# Fitting a helical minibinder to a Tahibacter DUF1566 protein

The surface this binder covered was a patchwork of strand, loop and short helix, with charged and nonpolar side chains close together. It belonged to a DUF1566 domain-containing protein from Tahibacter, and the sequence used may represent a single domain.

Target sequence: MPRQLLAVLLSFLPAIAAQAQEARGMSWGSSSNDATGSGVVFVGCHGLPRSAQGGCDAYQGDTDCRLALPLLCISVDGRPRPGGLITAGKGHAMPADFYAGWAAGEVRAGWRVAGLRLRSRAAADALCATQFGNGWRLAEFHDGVREGSGENGVPASHGGWAFYANGALAQDTRYWVANFDTAANCWDKSAVQQMPQISR

Starting binder, 75 residues: MIDYEEIMRKIRRAKNREELKELYREVDKEFNKVAYDSMKKDNDDDDGDSGELEEQIEMLEEMLDAIEEKLAKFK

The predicted pose of the binder on its target:
Amino acid sequence: MPRQLLAVLLSFLPAIAAQAQEARGMSWGSSSNDATGSGVVFVGCHGLPRSAQGGCDAYQGDTDCRLALPLLCISVDGRPRPGGLITAGKGHAMPADFYAGWAAGEVRAGWRVAGLRLRSRAAADALCATQFGNGWRLAEFHDGVREGSGENGVPASHGGWAFYANGALAQDTRYWVANFDTAANCWDKSAVQQMPQISR
Amino acid sequence: MIDYEEIMRKIRRAKNREELKELYREVDKEFNKVAYDSMKKDNDDDDGDSGELEEQIEMLEEMLDAIEEKLAKFK
């Protein structure tokens, strides 16, 4: 083994340490609680308030996992979309209704937890179920995509980024939300942080 | 201020889910504070002793894990 290979491995240590210090996850914001007057909330990755980095990152996460945010908990029960639901372009790159659909359920703000506590999909889902009962789980990037297009009279929506649901959410905080297709969750970084936390 | 031995004793003695949920909220609030303080210390480039915060985080996680485990048993 050439000594140059060993030196290359040592030069990567600072990058690993920096990544471990900046574990980030995906958070969403609420864009409107009362846009329809039907007890409907619109929530999405680009919702308000914006993240500290000013954006949404559904691929890597842009929200420090040491921040305490409420869980966005959801229960999907197939309820019909309210009539007269109005979507509006709110300065997103695409109109919200292009990316969003009716999640056929209800959302609630769960306990505020640091993203570090979201150690797996199952653990996050269990926190929602503990607080609100069976059938409640952490909301996911693709909620609002309806299986079996036309069920309950609502066409299949677009995939991801936002959805409508029954509920009311505070608009002065963001919410932890999962993405099962990417490494955008706090627990995706937990494999790097499962080593003993000695002095970071 | 959270006392590890006192909390672990309360977990062991808890008789219902509501007692465990109250304990969870109490410990979680302290965890959130310590995690935030850790983040602030890193961001301010403060080179103070962060080992105490890390030890607190580990201890608080153990308490939260124990509460979650017992909550799962009560349903």

Every structure and binding effect described here came from computation, not measurement. Each mutant was built on the best design so far, called the parent, and compared with it. The starting binder had no reliable predicted position on the target.

Mutant 1. Modeling suggested that, upon E61S, the binder gained a great deal of affinity. It now settled into a defined pose, with S61 in its third helix hydrogen bonding to target R117 and R119. Glutamate would normally suit arginines, so perhaps the longer side chain had simply not fitted, though there was no trustworthy earlier pose to check. This mutant became the parent.

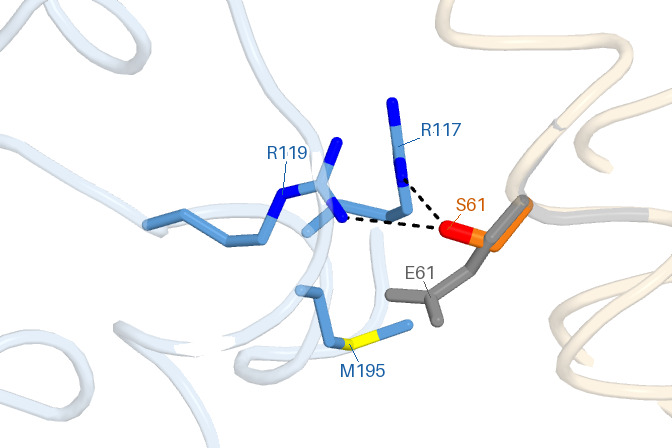
E61S near target R117 and R119, with the old binder overlaid on the new pose; the old side chain is gray, the new one orange and target residues blue. Each close-up shows one of several predicted models, with close polar atoms joined by dashes; the text goes by what most predictions agree on, which may be fewer bonds.

Mutant 2. Adopting E58V would, by prediction, have left the parent much the better binder. E58, in helix 3, had only grazed target L13, yet with valine the binder had no dependable pose. Valine is a poor helix former, which may have mattered, but so faint a contact did not explain the loss.

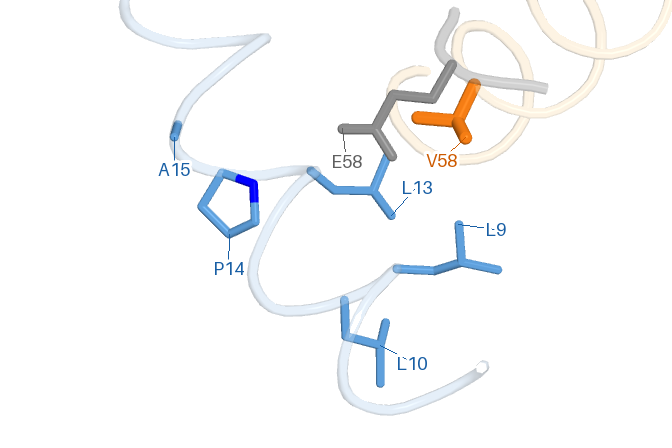
E58V with target L9, L10 and L13.

Mutant 3. With A35W and E58F together, predicted affinity fell steeply. Binder A35, in helix 2, had rested against target R66, and E58 had brushed target L13; the mutant could not be placed reliably. Tryptophan may have been too large for a space that suited alanine. However, position 58 had already proved sensitive, so the blame could not be assigned.

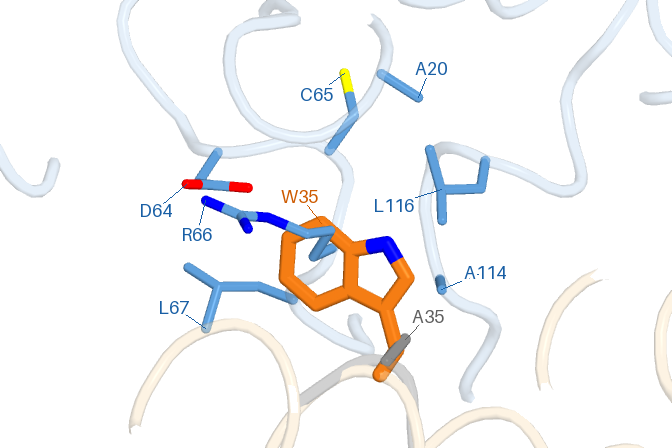
A35W overlaid on the parent's pose, near target R66, L67 and A114.

Mutant 4. Against the target, the F31G variant was predicted to perform far worse than the parent. The binder's F31 ring had reached from helix 2 to pack against target A114, L116 and R117. Glycine offers no side chain to cover that patch and also loosens helices, and either effect could explain why no clear pose remained.

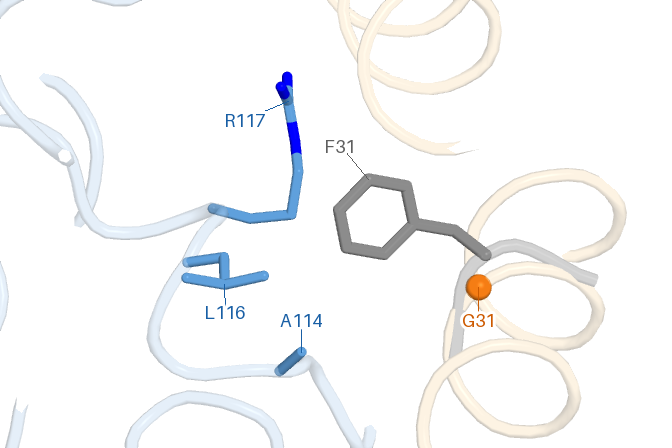
F31G overlaid on the parent's pose, facing target A114, L116 and R117.

Mutant 5. Modeling suggested that D65E cost the binder much of its affinity. D65, in helix 3, had formed salt bridges with both target R117 and R119, and the mutant's placement became uncertain. Glutamate keeps the charge but adds a methylene group, so the arginine pair apparently needed the carboxylate at a particular distance.

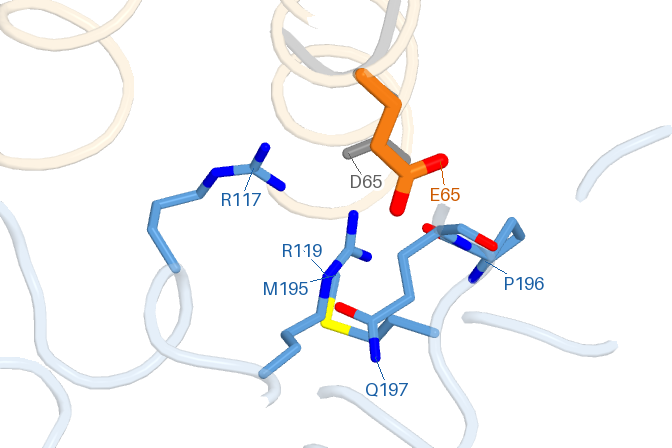
D65E overlaid on the parent's pose, beside target R117 and R119.

Mutant 6. Had E68F gone ahead, the parent would have been the far stronger binder in the model. E68, a turn beyond D65, had supplied a second salt bridge to target R117. Phenylalanine could not replace that charge pairing, a likely reason the binder no longer docked convincingly.

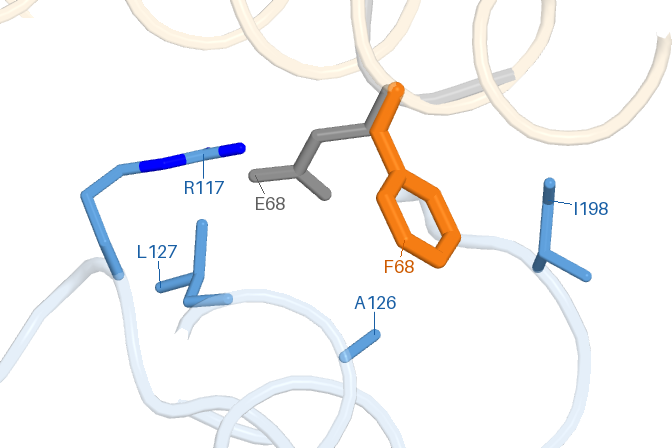
E68F overlaid on the parent's pose, near target R117 and L127.

Mutant 7. With S38F, the binder's computed affinity dropped sharply. S38, in helix 2, had made only glancing contact with target R66, but the phenylalanine mutant had no credible pose. The contacts offered no clear reason.

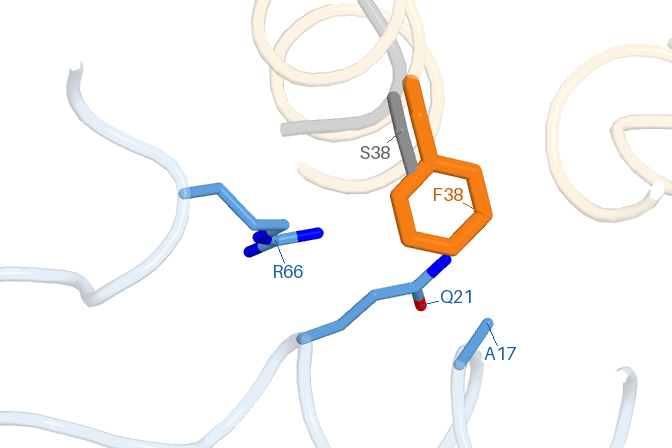
S38F overlaid on the parent's pose, near target Q21 and R66.

Mutant 8. The variant carrying Y4K and E30A was predicted to outperform the parent. Neither position 4 in helix 1 nor position 30 in helix 2 touched the target consistently, before or after. Any benefit was presumably indirect, perhaps from alanine's liking for helices or the shift in overall charge, and neither substitution was tested alone. Both were carried into the new parent.

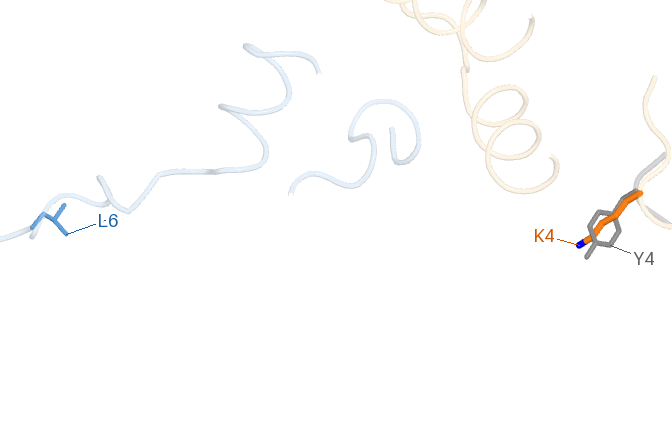
Y4K with target L6.

Mutant 9. Modeling suggested that, upon Y24F and Y36A, the binder lost affinity heavily. Both tyrosines sat in helix 2, with Y24 lying against target W111 and L127, and Y36 against target L67. The mutant had no secure pose. Phenylalanine removes only a hydroxyl whereas alanine removes the whole ring, making Y36A the likelier cause, though this pair could not establish it.

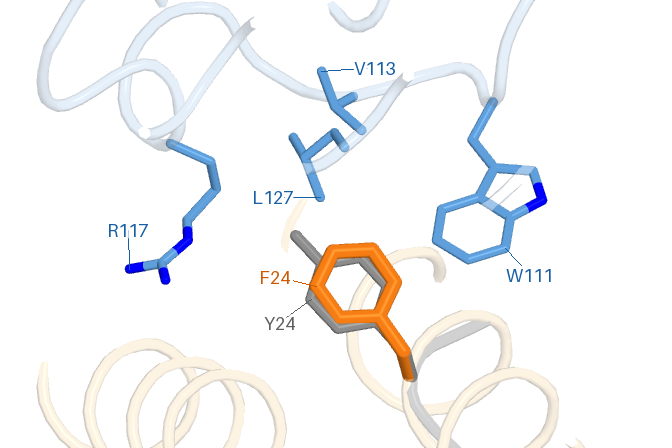
Y24F overlaid on the parent's pose, facing target W111, V113 and L127.

Mutant 10. Taking up E54F would have given a binder that roughly matched the parent in predicted strength. Position 54, in helix 3, had no lasting target contact as either glutamate or phenylalanine. The added ring evidently found nothing steady to pack against, and the parent stayed.

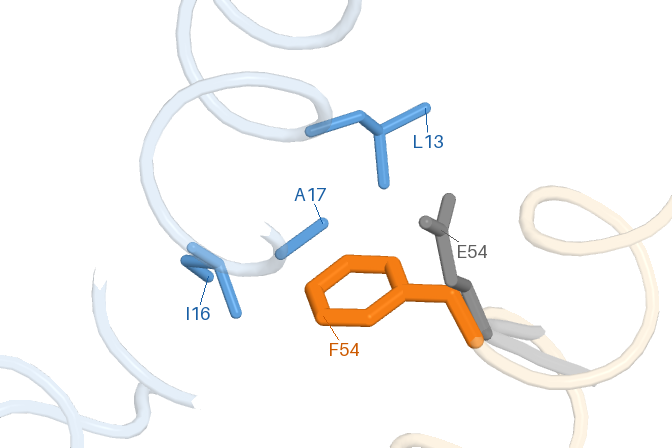
E54F near target L13, I16 and A17, with the old binder overlaid on the new pose.

Mutant 11. With K21R, modeled affinity fell a long way. K21, in helix 2, had packed against target W111 and T130 and hydrogen bonded to the T130 backbone. Arginine kept all of this and added a hydrogen bond to the backbone of target Q131. The contacts therefore did not account for the result, a reminder that an extra hydrogen bond need not improve a design.

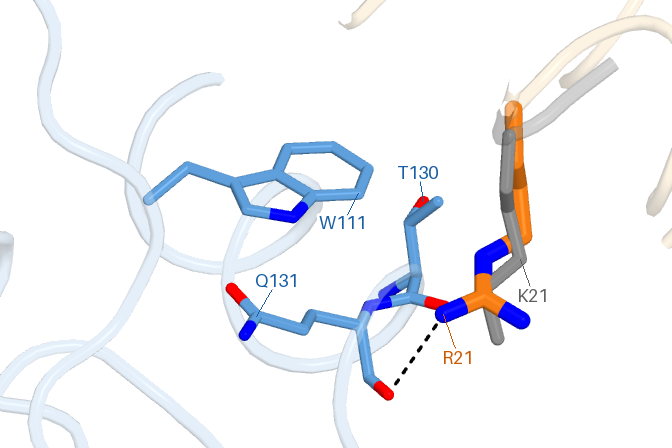
K21R with target W111, T130 and Q131.

Mutant 12. Against the target, the R25E variant was predicted to perform on par with the parent. Binder R25, in helix 2, had leaned on target W111. Glutamate still did so and also hydrogen bonded to it, while binder S61 lost its bond to target R119. Those changes may have offset each other, and the charge reversal was not kept.

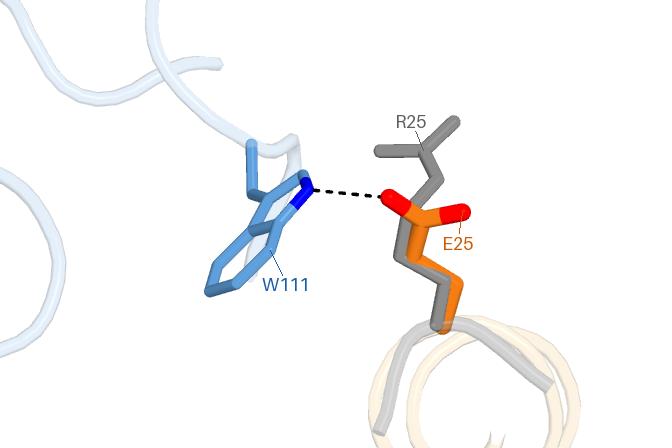
R25E beside target W111.

Mutant 13. Modeling suggested a large loss of affinity upon N32F. In the middle of helix 2, N32 had packed against target A68 and V113 and hydrogen bonded to the backbone of target R112 and A114. An amide can satisfy exposed backbone groups on a strand, while a phenyl ring cannot and needs more room. That probably explained the absence of a well-defined pose.

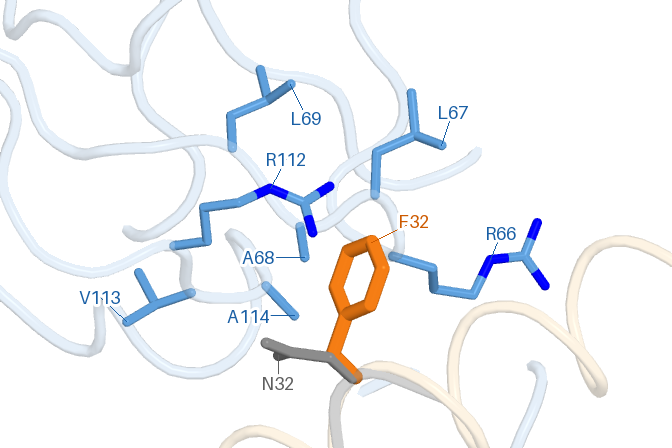
N32F overlaid on the parent's pose, near target A68, R112, V113 and A114.

Mutant 14. Accepting L64F and E68K would have left the parent far ahead in predicted binding. Both helix 3 residues had engaged target R117, L64 by packing and E68 by a salt bridge, and the mutant had no reliable placement. Lysine would face the arginine with a like charge, which fitted the earlier sign that position 68 needed its acid. The effect of L64F could not be separated out.

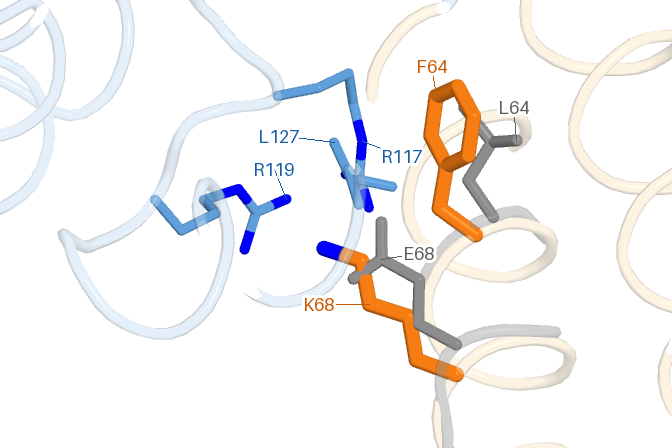
L64F and E68K overlaid on the parent's pose, near target R117, R119 and L127.

Mutant 15. With D28N, predicted affinity rose greatly. D28, in helix 2, had only skimmed target R112 and V113, whereas N28 hydrogen bonded to the R112 backbone. Asparagine is about the size of aspartate but can donate a hydrogen bond, which probably suited this strand better. The gain came despite the loss of binder R25's packing on target W111, N32's packing on target V113 and S61's bond to target R119. This mutant became the parent.

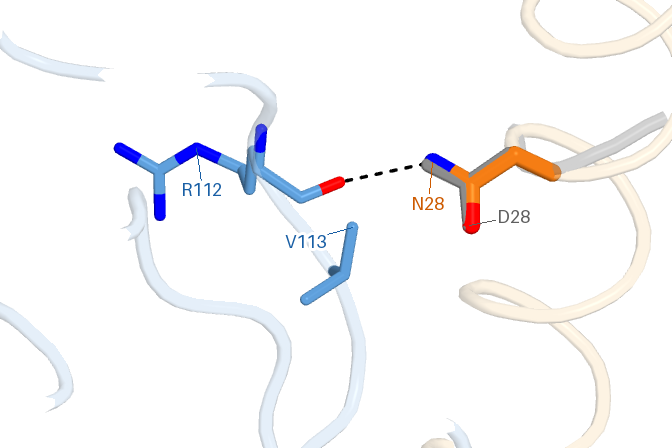
D28N beside target R112 and V113.

Mutant 16. The S38Y variant was predicted to perform about as well as the parent and was not kept. Serine had grazed target R66, and tyrosine made similarly light contact with target Q21 and R66. Since this ring was tolerated, bulk alone seemed a poor explanation for S38F. The hydroxyl might have mattered, or the three substitutions the parent had acquired since.

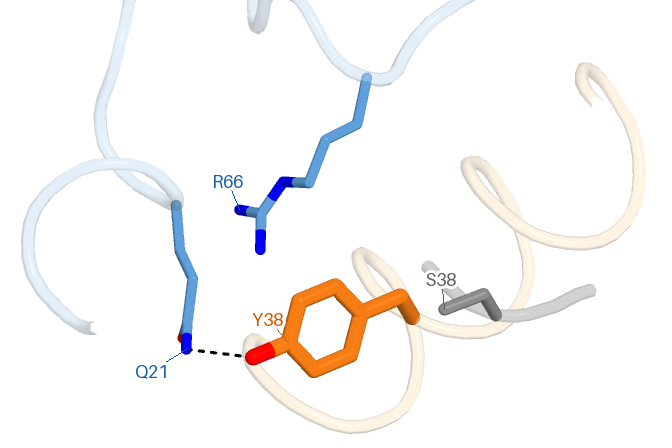
S38Y near target Q21 and R66.

Mutant 17. Modeling suggested that, upon Y24F and M59D, the binder retained its affinity. F24 packed against target W111 and L127 as tyrosine had, and position 59 in helix 3 made no steady target contact either way. Binder E68 picked up some packing on target L127. The parent stayed, but the apparent tolerance of F24 pointed further toward Y36A as the problem in mutant 9.

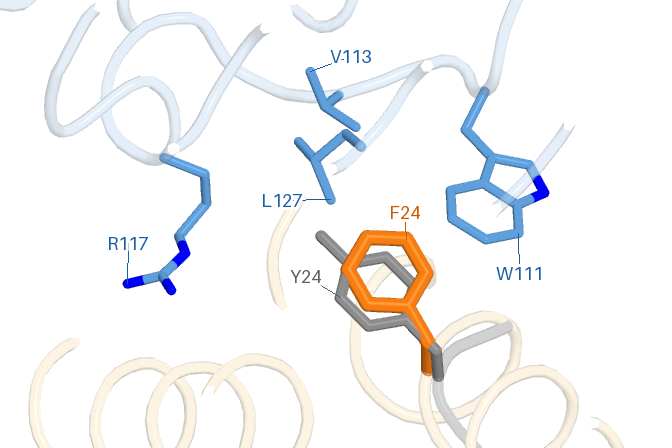
Y24F with target W111, V113, R117 and L127.

Mutant 18. Adopting Y24F and D44A would have produced a near tie with the parent in computed binding. F24 kept the packing on target W111 and L127 and also reached target V113, while position 44 in helix 2 had no stable contact before or after. The ring at 24 again seemed sufficient without its hydroxyl, and the parent was unchanged.

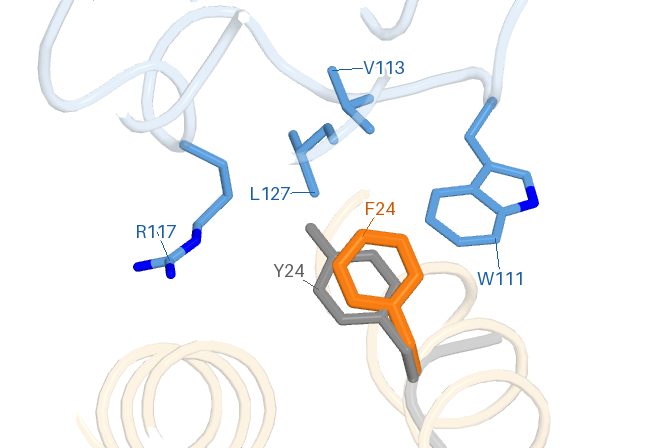
Y24F facing target W111, V113 and L127.

The best design overall was mutant 15, carrying Y4K, D28N, E30A and E61S. It had a confidently modeled interface and was predicted to bind far better than the starting design.

Final binder: MIDKEEIMRKIRRAKNREELKELYREVNKAFNKVAYDSMKKDNDDDDGDSGELEEQIEMLSEMLDAIEEKLAKFK

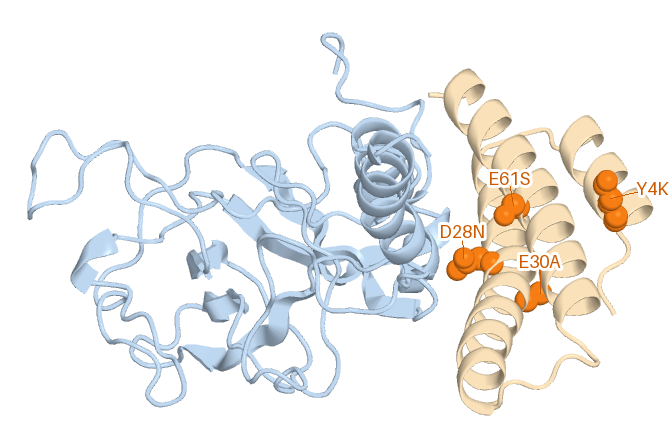
The whole final complex, with the target pale blue, the binder pale orange and side chains that differ from the start as orange spheres.

For this target, the predictions favored a binder whose second helix combined small amides with broad packing surfaces. Asparagine at binder positions 28 and 32 bonded to the backbone of target R112 and, for N32, A114. Aromatic rings flanked them: tyrosine or phenylalanine at 24 against target W111 and L127, F31 against target A114, L116 and R117, and Y36 against target L67. At one end, lysine was preferred to arginine at 21, beside target W111 and T130. At the other, the binder's small A35, flexible M39 and acidic D42 gathered around target R66.

On the third helix, the predictions favored acids facing the target's arginines, specifically aspartate at 65 for R117 and R119 and glutamate at 68 for R117. Binder L64 and L71 added nonpolar packing on target R117 and T130, respectively. Serine was much preferred to glutamate at 61, although its hydrogen bonds were not among the final contacts.

The modeled results argued against removing the ring at 31, putting one at 32, lengthening the acid at 65 or giving up the acid at 68. They also discouraged valine at 58 and phenylalanine at 38, for unclear reasons. Shrinking Y36 and enlarging A35 or L64 remained suspect, but each was tried only alongside another substitution.